# Antibody variants against a helix-turn-helix domain protein

A glutamate on a loop between a helix and a short strand is the landmark of this site on a helix-turn-helix domain protein from Planctomycetia.

Target sequence: MVSVKEMAKILGVSPKTIYAMAEGEQIPFFRIGTGRGTLRFEVEEVKAALRQEAAGQGSSEPLKRAPSRHLS

Starting antibody Fv: VH: QVQLVQSGAEVKKPGASVKVSCKASGYINTVGNMNWMRQAPGQGLEWMGWIRPNTREIKYADKFQGRVTFTLDTSISTAYMELSRLRSDDTAVYYCARLDWGSYGLAYWGQGTLVTVSS VL: DVVMTQSPLSLPVTLGQPASISCRSSQSLLTEYGNTFLHWYLQKPGQSPQLLIYKVSNRFSGVPDRFSGSGSGTDFTLKISRVEAEDVGVYYCMQMSEDPRTFGQGTKLEIK

Here is the predicted structure of the unmutated complex.
Amino acid sequence: MVSVKEMAKILGVSPKTIYAMAEGEQIPFFRIGTGRGTLRFEVEEVKAALRQEAAGQGSSEPLKRAPSRHLS
Amino acid sequence: QVQLVQSGAEVKKPGASVKVSCKASGYINTVGNMNWMRQAPGQGLEWMGWIRPNTREIKYADKFQGRVTFTLDTSISTAYMELSRLRSDDTAVYYCARLDWGSYGLAYWGQGTLVTVSS
Amino acid sequence: DVVMTQSPLSLPVTLGQPASISCRSSQSLLTEYGNTFLHWYLQKPGQSPQLLIYKVSNRFSGVPDRFSGSGSGTDFTLKISRVEAEDVGVYYCMQMSEDPRTFGQGTKLEIK
Repeated sequence: MVSVKEMAKILGVSPKTIYAMAEGEQIPFFRIGTGRGTLRFEVEEVKAALRQEAAGQGSSEPLKRAPSRHLS
Repeated sequence: QVQLVQSGAEVKKPGASVKVSCKASGYINTVGNMNWMRQAPGQGLEWMGWIRPNTREIKYADKFQGRVTFTLDTSISTAYMELSRLRSDDTAVYYCARLDWGSYGLAYWGQGTLVTVSS
Repeated sequence: DVVMTQSPLSLPVTLGQPASISCRSSQSLLTEYGNTFLHWYLQKPGQSPQLLIYKVSNRFSGVPDRFSGSGSGTDFTLKISRVEAEDVGVYYCMQMSEDPRTFGQGTKLEIK
């Protein structure tokens, strides 16, 4: 598992973007500790989620065409 | 497209349990919580909790802690909500809803499952 | 728990006129990382809720531009610039910034 800082480097984004994506449940994470805790990531799970979201958009009615998340 | 199809209406007696299924048709393997809500007749929406599929982490609303169980069968893309020790005030339409990736909003809702609890 | 308070609870509107719905939270919905997870839903008669506005002011895909959202912190507003017959139903605000996630009581919009 990697830290927010390490995950940010891997994806080419800021640490703040990683926190915002995790908070918005756009990438999988583990919270360690109580309250806000510390975020940790499995790199291949994050990449799989982002890859699957890019591949998993389905055709739908306009109100159903928001990007879909696929869980594995 | 994401569709959530729930199991059919149920009639139960006080003290029984009910298990509602929520199947994602066309399968969806995305990050995002499956949320459960209910709506008593003529009332507003009430959040019951969520299950995070990738970690199996669960949050139950305190009101339901100890009576509700969320489970997931990823092989058939189905989530389950089981509510035990049913009371007449558990009569409601139960909904599953999934987070939309771009919005963090519950964009995909099942059609609802009416559970009637009467003696 | 974050209490969400909507007003009005009943909103009769003349067709073609504007409508406005207020939602107030018992604490700020702004997160440390800059998100405000305040959403608006419409539940039409006999249907499941549908997402209209996400994160305060963003229209969900397919939602007409006559719907708009605004606000910050604890005070939020949904506006409909010109009400149409298809807008009838119950409007809910929902916060997802804190668990437990909570809804407002609902605002029933109807054509008078």

Structures and outcomes alike were computed rather than measured, so every effect on binding is at best a plausible prediction. Numbering is sequential along each chain. HC and LC mark the antibody's heavy and light chains, and each variant was compared with the template, the best design up to that point.

1. The substitution evaluated was HC Y104L, and the result was predicted to bind more loosely than the starting template. Neither design could be placed reliably on the target, so no contacts explained the preference for tyrosine at this CDR-H3 position. HC Tyr104 stayed.

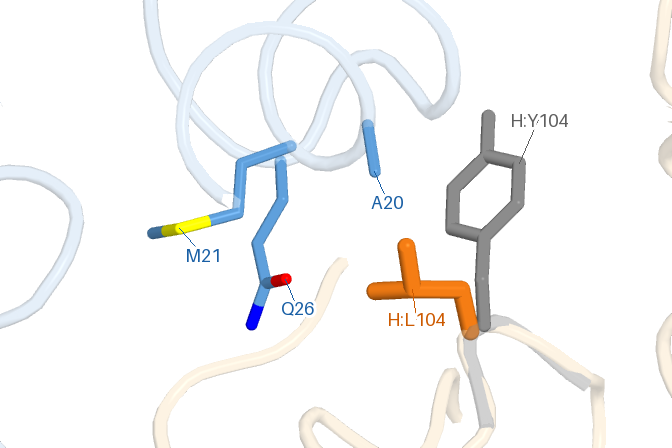
HC Y104L with target Ala20, Met21 and Gln26, showing the old side chain in gray, the new one in orange and target residues in blue. Throughout, dashed lines are the polar contacts of just the one model drawn; the text follows the consensus of the predictions, so the two can differ.

2. Next to the template, the HC N33S variant was predicted to bind better. With asparagine at this CDR-H1 position the complex had been ill-defined, whereas serine hydrogen-bonded to target Glu25 through both backbone and side chain. The short hydroxyl side chain probably let the carboxylate reach both donors at once. This variant became the template.

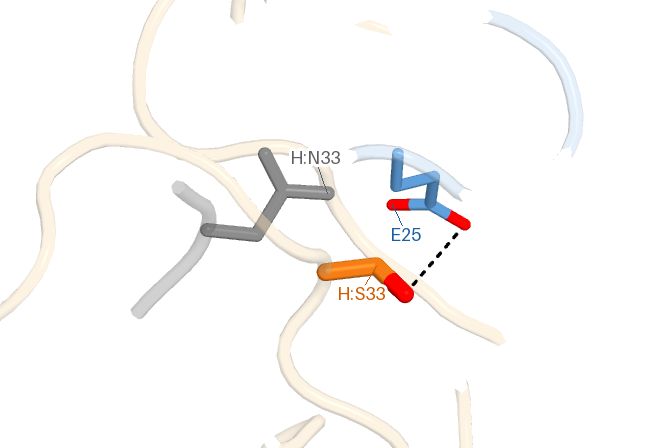
HC N33S with target Glu25.

3. HC G102A had essentially no effect on predicted binding. Glycine and alanine in CDR-H3 both merely grazed target Gln26. The pose shifted, adding hydrogen bonds from the HC Trp101 backbone to target Gln26 and from LC Asn35 to the backbone of target Ala20, but without net benefit. Glycine was kept.

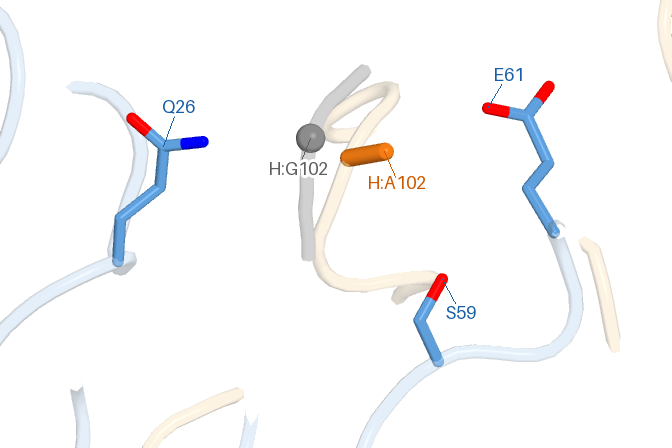
HC G102A with target Gln26, Ser59 and Glu61.

4. The modeled complex suggested that LC N35F greatly loosened binding relative to the template. This CDR-L1 asparagine had rested against target Glu23 and hydrogen-bonded to it; with phenylalanine, no dependable pose remained. The ring lacked a donor for the carboxylate and may also have been too bulky. Asparagine stayed.

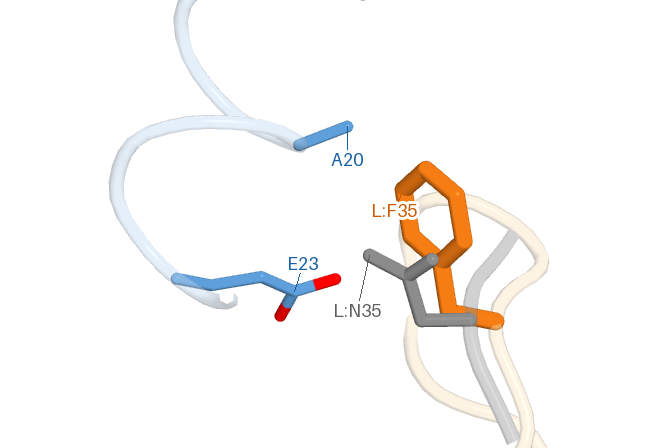
LC N35F with target Ala20 and Glu23.

5. LC Y33F made predicted binding little different. Either ring in CDR-L1 lay against target Tyr19, Ala20 and Glu23, suggesting that this helix face needed the packing surface more than the hydroxyl. The pose moved and LC Asn35 gained a hydrogen bond to the target Ala20 backbone, but the template was retained.

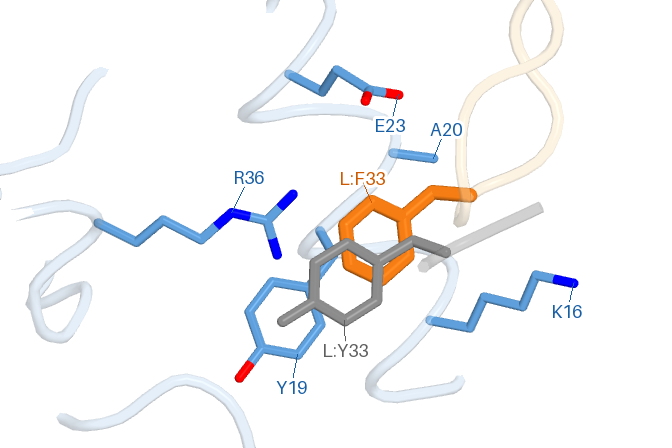
LC Y33F with target Lys16, Tyr19, Ala20 and Glu23.

6. HC S33R was evaluated next, and gave a looser predicted binder than the template. Serine's hydrogen bonds to target Glu25 gave way to an uncertain pose. Arginine might have seemed a natural partner for glutamate, but it trailed serine as asparagine had, so fit probably mattered more than charge. Serine remained.

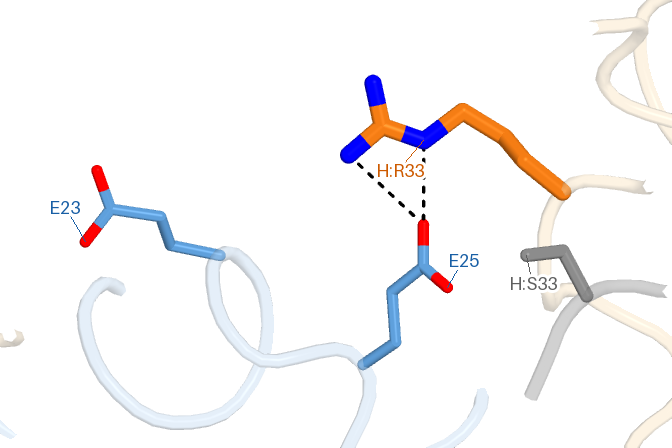
HC S33R with target Glu23 and Glu25.

7. Compared with the template, the HC T55S variant bound better in the model. Threonine in CDR-H2 had packed against target Phe30, while serine, in a shifted pose, only brushed target Phe29. Losing the methyl may have let the loop settle beside the strand, though the contacts did not show why binding improved. The substitution was carried forward.

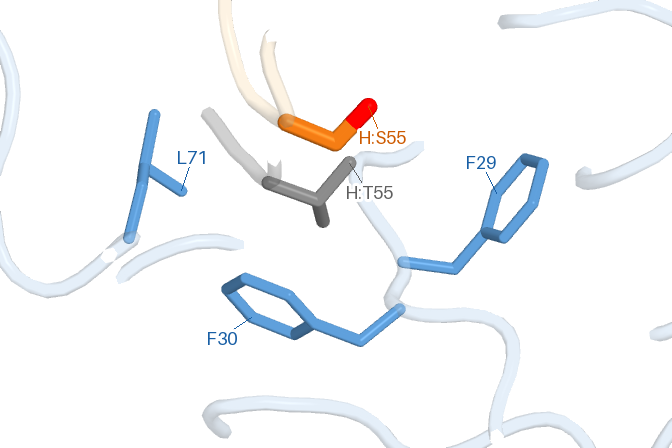
HC T55S with target Phe29, Phe30 and Leu71.

8. HC I28R was roughly neutral for predicted binding. The CDR-H1 isoleucine had no lasting contact with the target, and arginine only skimmed target Gln52 and Gln57 as the pose moved. Its longer reach apparently found no useful partner, and isoleucine stayed.

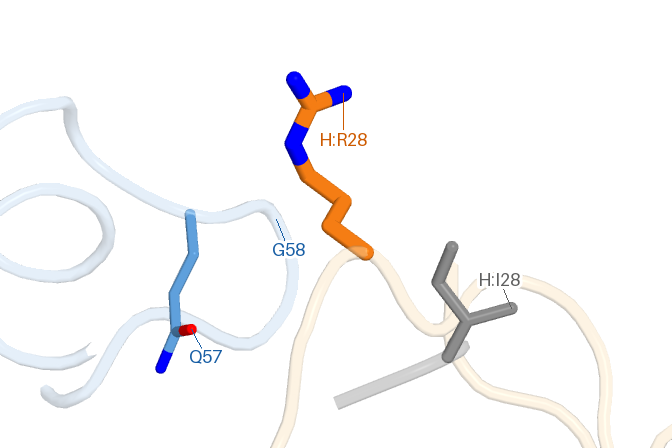
HC I28R with target Gln57 and Gly58.

9. The model suggested that HC I28T left binding much as in the template. Neither isoleucine nor the smaller, more polar threonine engaged the target steadily. A shift in pose brought a hydrogen bond between LC Asn35 and the target Ala20 backbone, again without overall gain. The template stood.

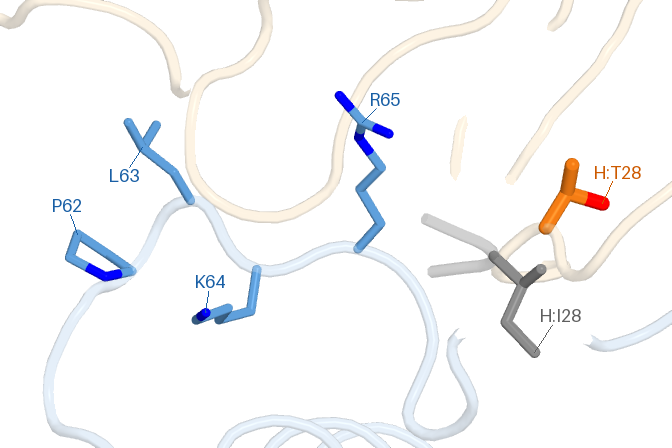
HC I28T with target Pro62, Leu63, Lys64 and Arg65.

10. HC I28L made no real difference to computed binding. The pose shifted and leucine glanced off target Gln52, where isoleucine had held no steady contact. Charged, polar and aliphatic residues had now all fared alike, as might be expected at the rim of an interface. Isoleucine was retained.

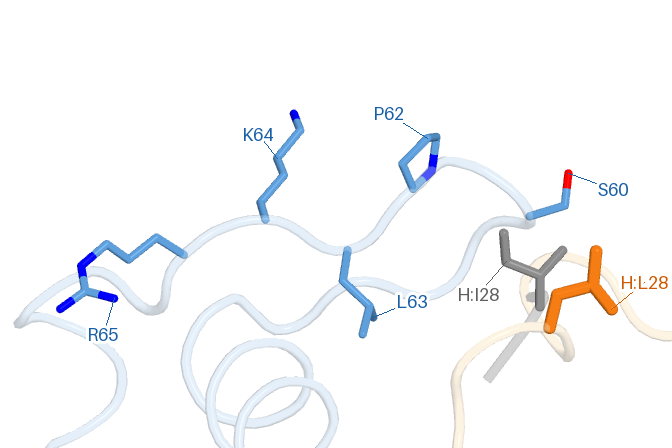
HC I28L with target Ser60, Pro62, Leu63, Lys64 and Arg65.

11. LC Y33F was evaluated again, now alongside HC Ser55, and was predicted to bind about as tightly as the template. Despite a change in pose, phenylalanine preserved tyrosine's packing against target Tyr19, Ala20 and Glu23. The hydroxyl again looked dispensable, but removing it offered nothing, so tyrosine stayed.

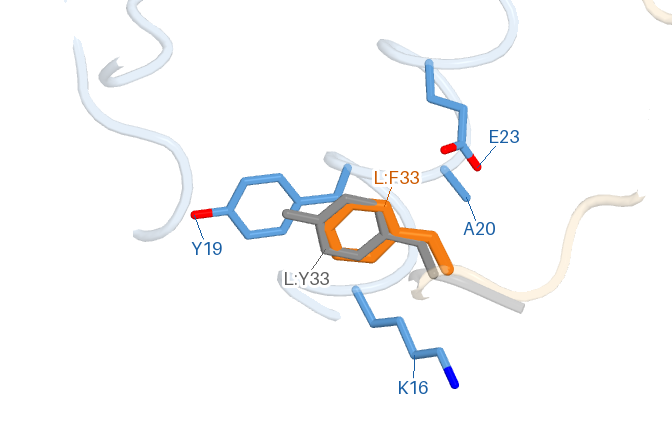
LC Y33F with target Lys16, Tyr19, Ala20 and Glu23.

12. Beside the template, the HC N29D variant was predicted to bind far worse. The CDR-H1 asparagine had made only light contact with target Gln52 and Glu53, yet aspartate left the complex without a reliable pose. The two side chains are similar in size, so the likely cause was a negative charge replacing a hydrogen-bond donor near target Glu53. Asparagine was kept.

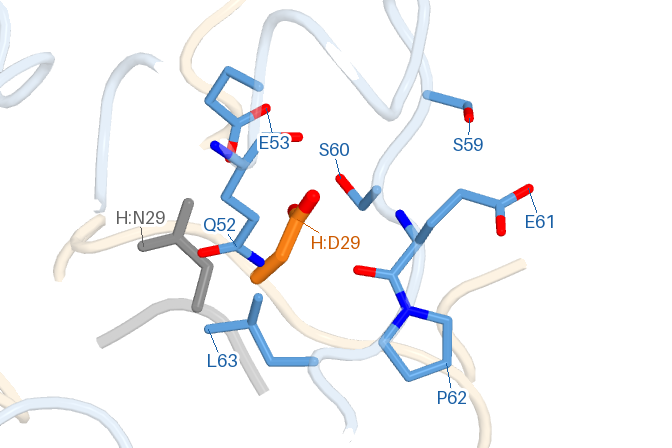
HC N29D with target Gln52, Glu53 and Ser59 through Leu63.

13. HC P53L was favorable for predicted binding. Neither residue at this CDR-H2 position held a contact with the target, but the pose shifted and neighboring HC Asn54 gained a hydrogen bond to the backbone of target Phe29. Releasing proline's constraint on the loop may have let that asparagine line up. This became the template.

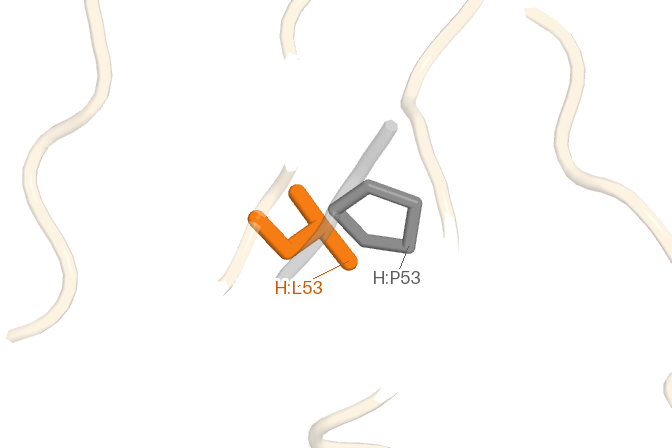
HC P53L, with no target residue near enough to draw.

14. In the modeled complex, HC G32A loosened binding relative to the template. Both residues only grazed target Glu25, and the altered pose even added a hydrogen bond from HC Asn54 to target Glu45, so the contacts did not explain the loss. Perhaps the methyl disturbed CDR-H1 beside HC Ser33. Glycine stayed.

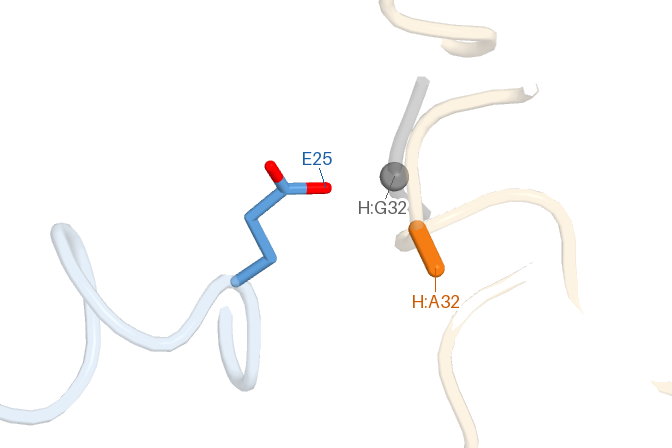
HC G32A with target Glu25.

15. HC D100Q made predicted binding stronger. Neither side chain in CDR-H3 touched the target consistently, but the pose moved and the HC Gly102 backbone gained a hydrogen bond to target Gln26. Glutamine may have reshaped the loop, or helped by removing a negative charge near an acidic site. It was carried forward.

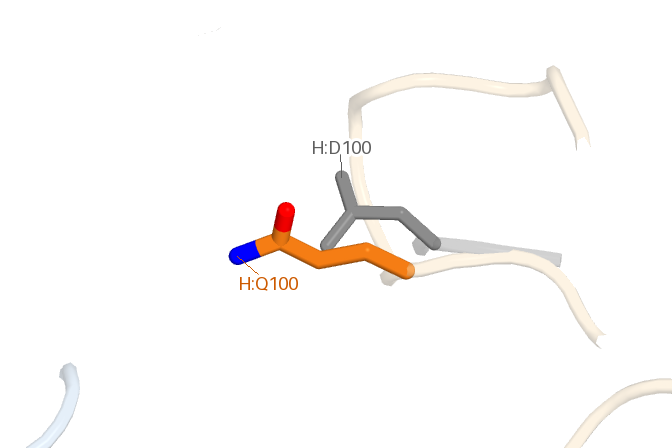
HC D100Q, with no target residue near enough to draw.

The best design of the series was HC N33S+P53L+T55S+D100Q. It was predicted to bind far better than the start, with a confidently modeled interface.

Its sequence: VH: QVQLVQSGAEVKKPGASVKVSCKASGYINTVGSMNWMRQAPGQGLEWMGWIRLNSREIKYADKFQGRVTFTLDTSISTAYMELSRLRSDDTAVYYCARLQWGSYGLAYWGQGTLVTVSS VL: DVVMTQSPLSLPVTLGQPASISCRSSQSLLTEYGNTFLHWYLQKPGQSPQLLIYKVSNRFSGVPDRFSGSGSGTDFTLKISRVEAEDVGVYYCMQMSEDPRTFGQGTKLEIK

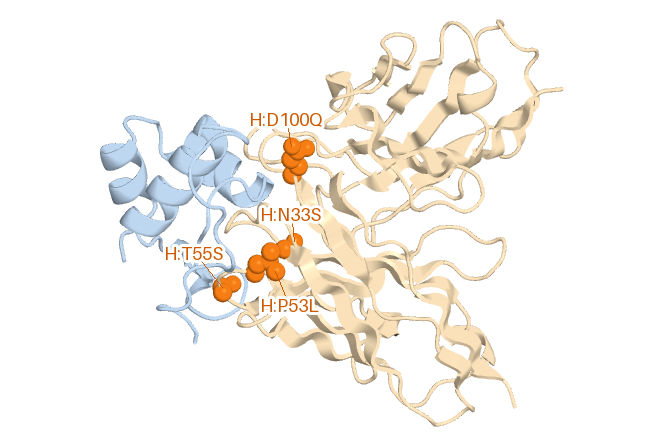
The whole final complex, with the target in pale blue, the antibody in pale orange and side chains that differ from the start as orange spheres.

Taken together, the predictions favored a binder that met the target's glutamates with well-placed donors. Target Glu25 took hydrogen bonds from the small HC Ser33 and salt bridges from HC Arg52 and LC Arg101. Target Glu23 paired with LC Thr31 and LC Asn35, and target Glu53 with the neutral amide of HC Asn29.

Aromatic packing surrounded these bonds. Tyrosine or phenylalanine served at LC position 33, HC Tyr104 lay against target Gly24 and Gln26, and HC Trp101 against target Gln26 and Glu53. Toward the strand, HC Asn54 bonded to the target Phe29 backbone, HC Ser55 ended up against target Phe30, and HC Glu57 formed a salt bridge with target Arg31. Several of these positions were never varied, so their importance rested on the modeled contacts alone.

Behind the interface, the predictions favored leucine over proline at HC position 53 and glutamine over aspartate at HC position 100, while HC position 28 tolerated everything tried. They argued against an acid at HC position 29, larger side chains in place of HC Gly32 or HC Ser33, phenylalanine for LC Asn35, and leucine for HC Tyr104.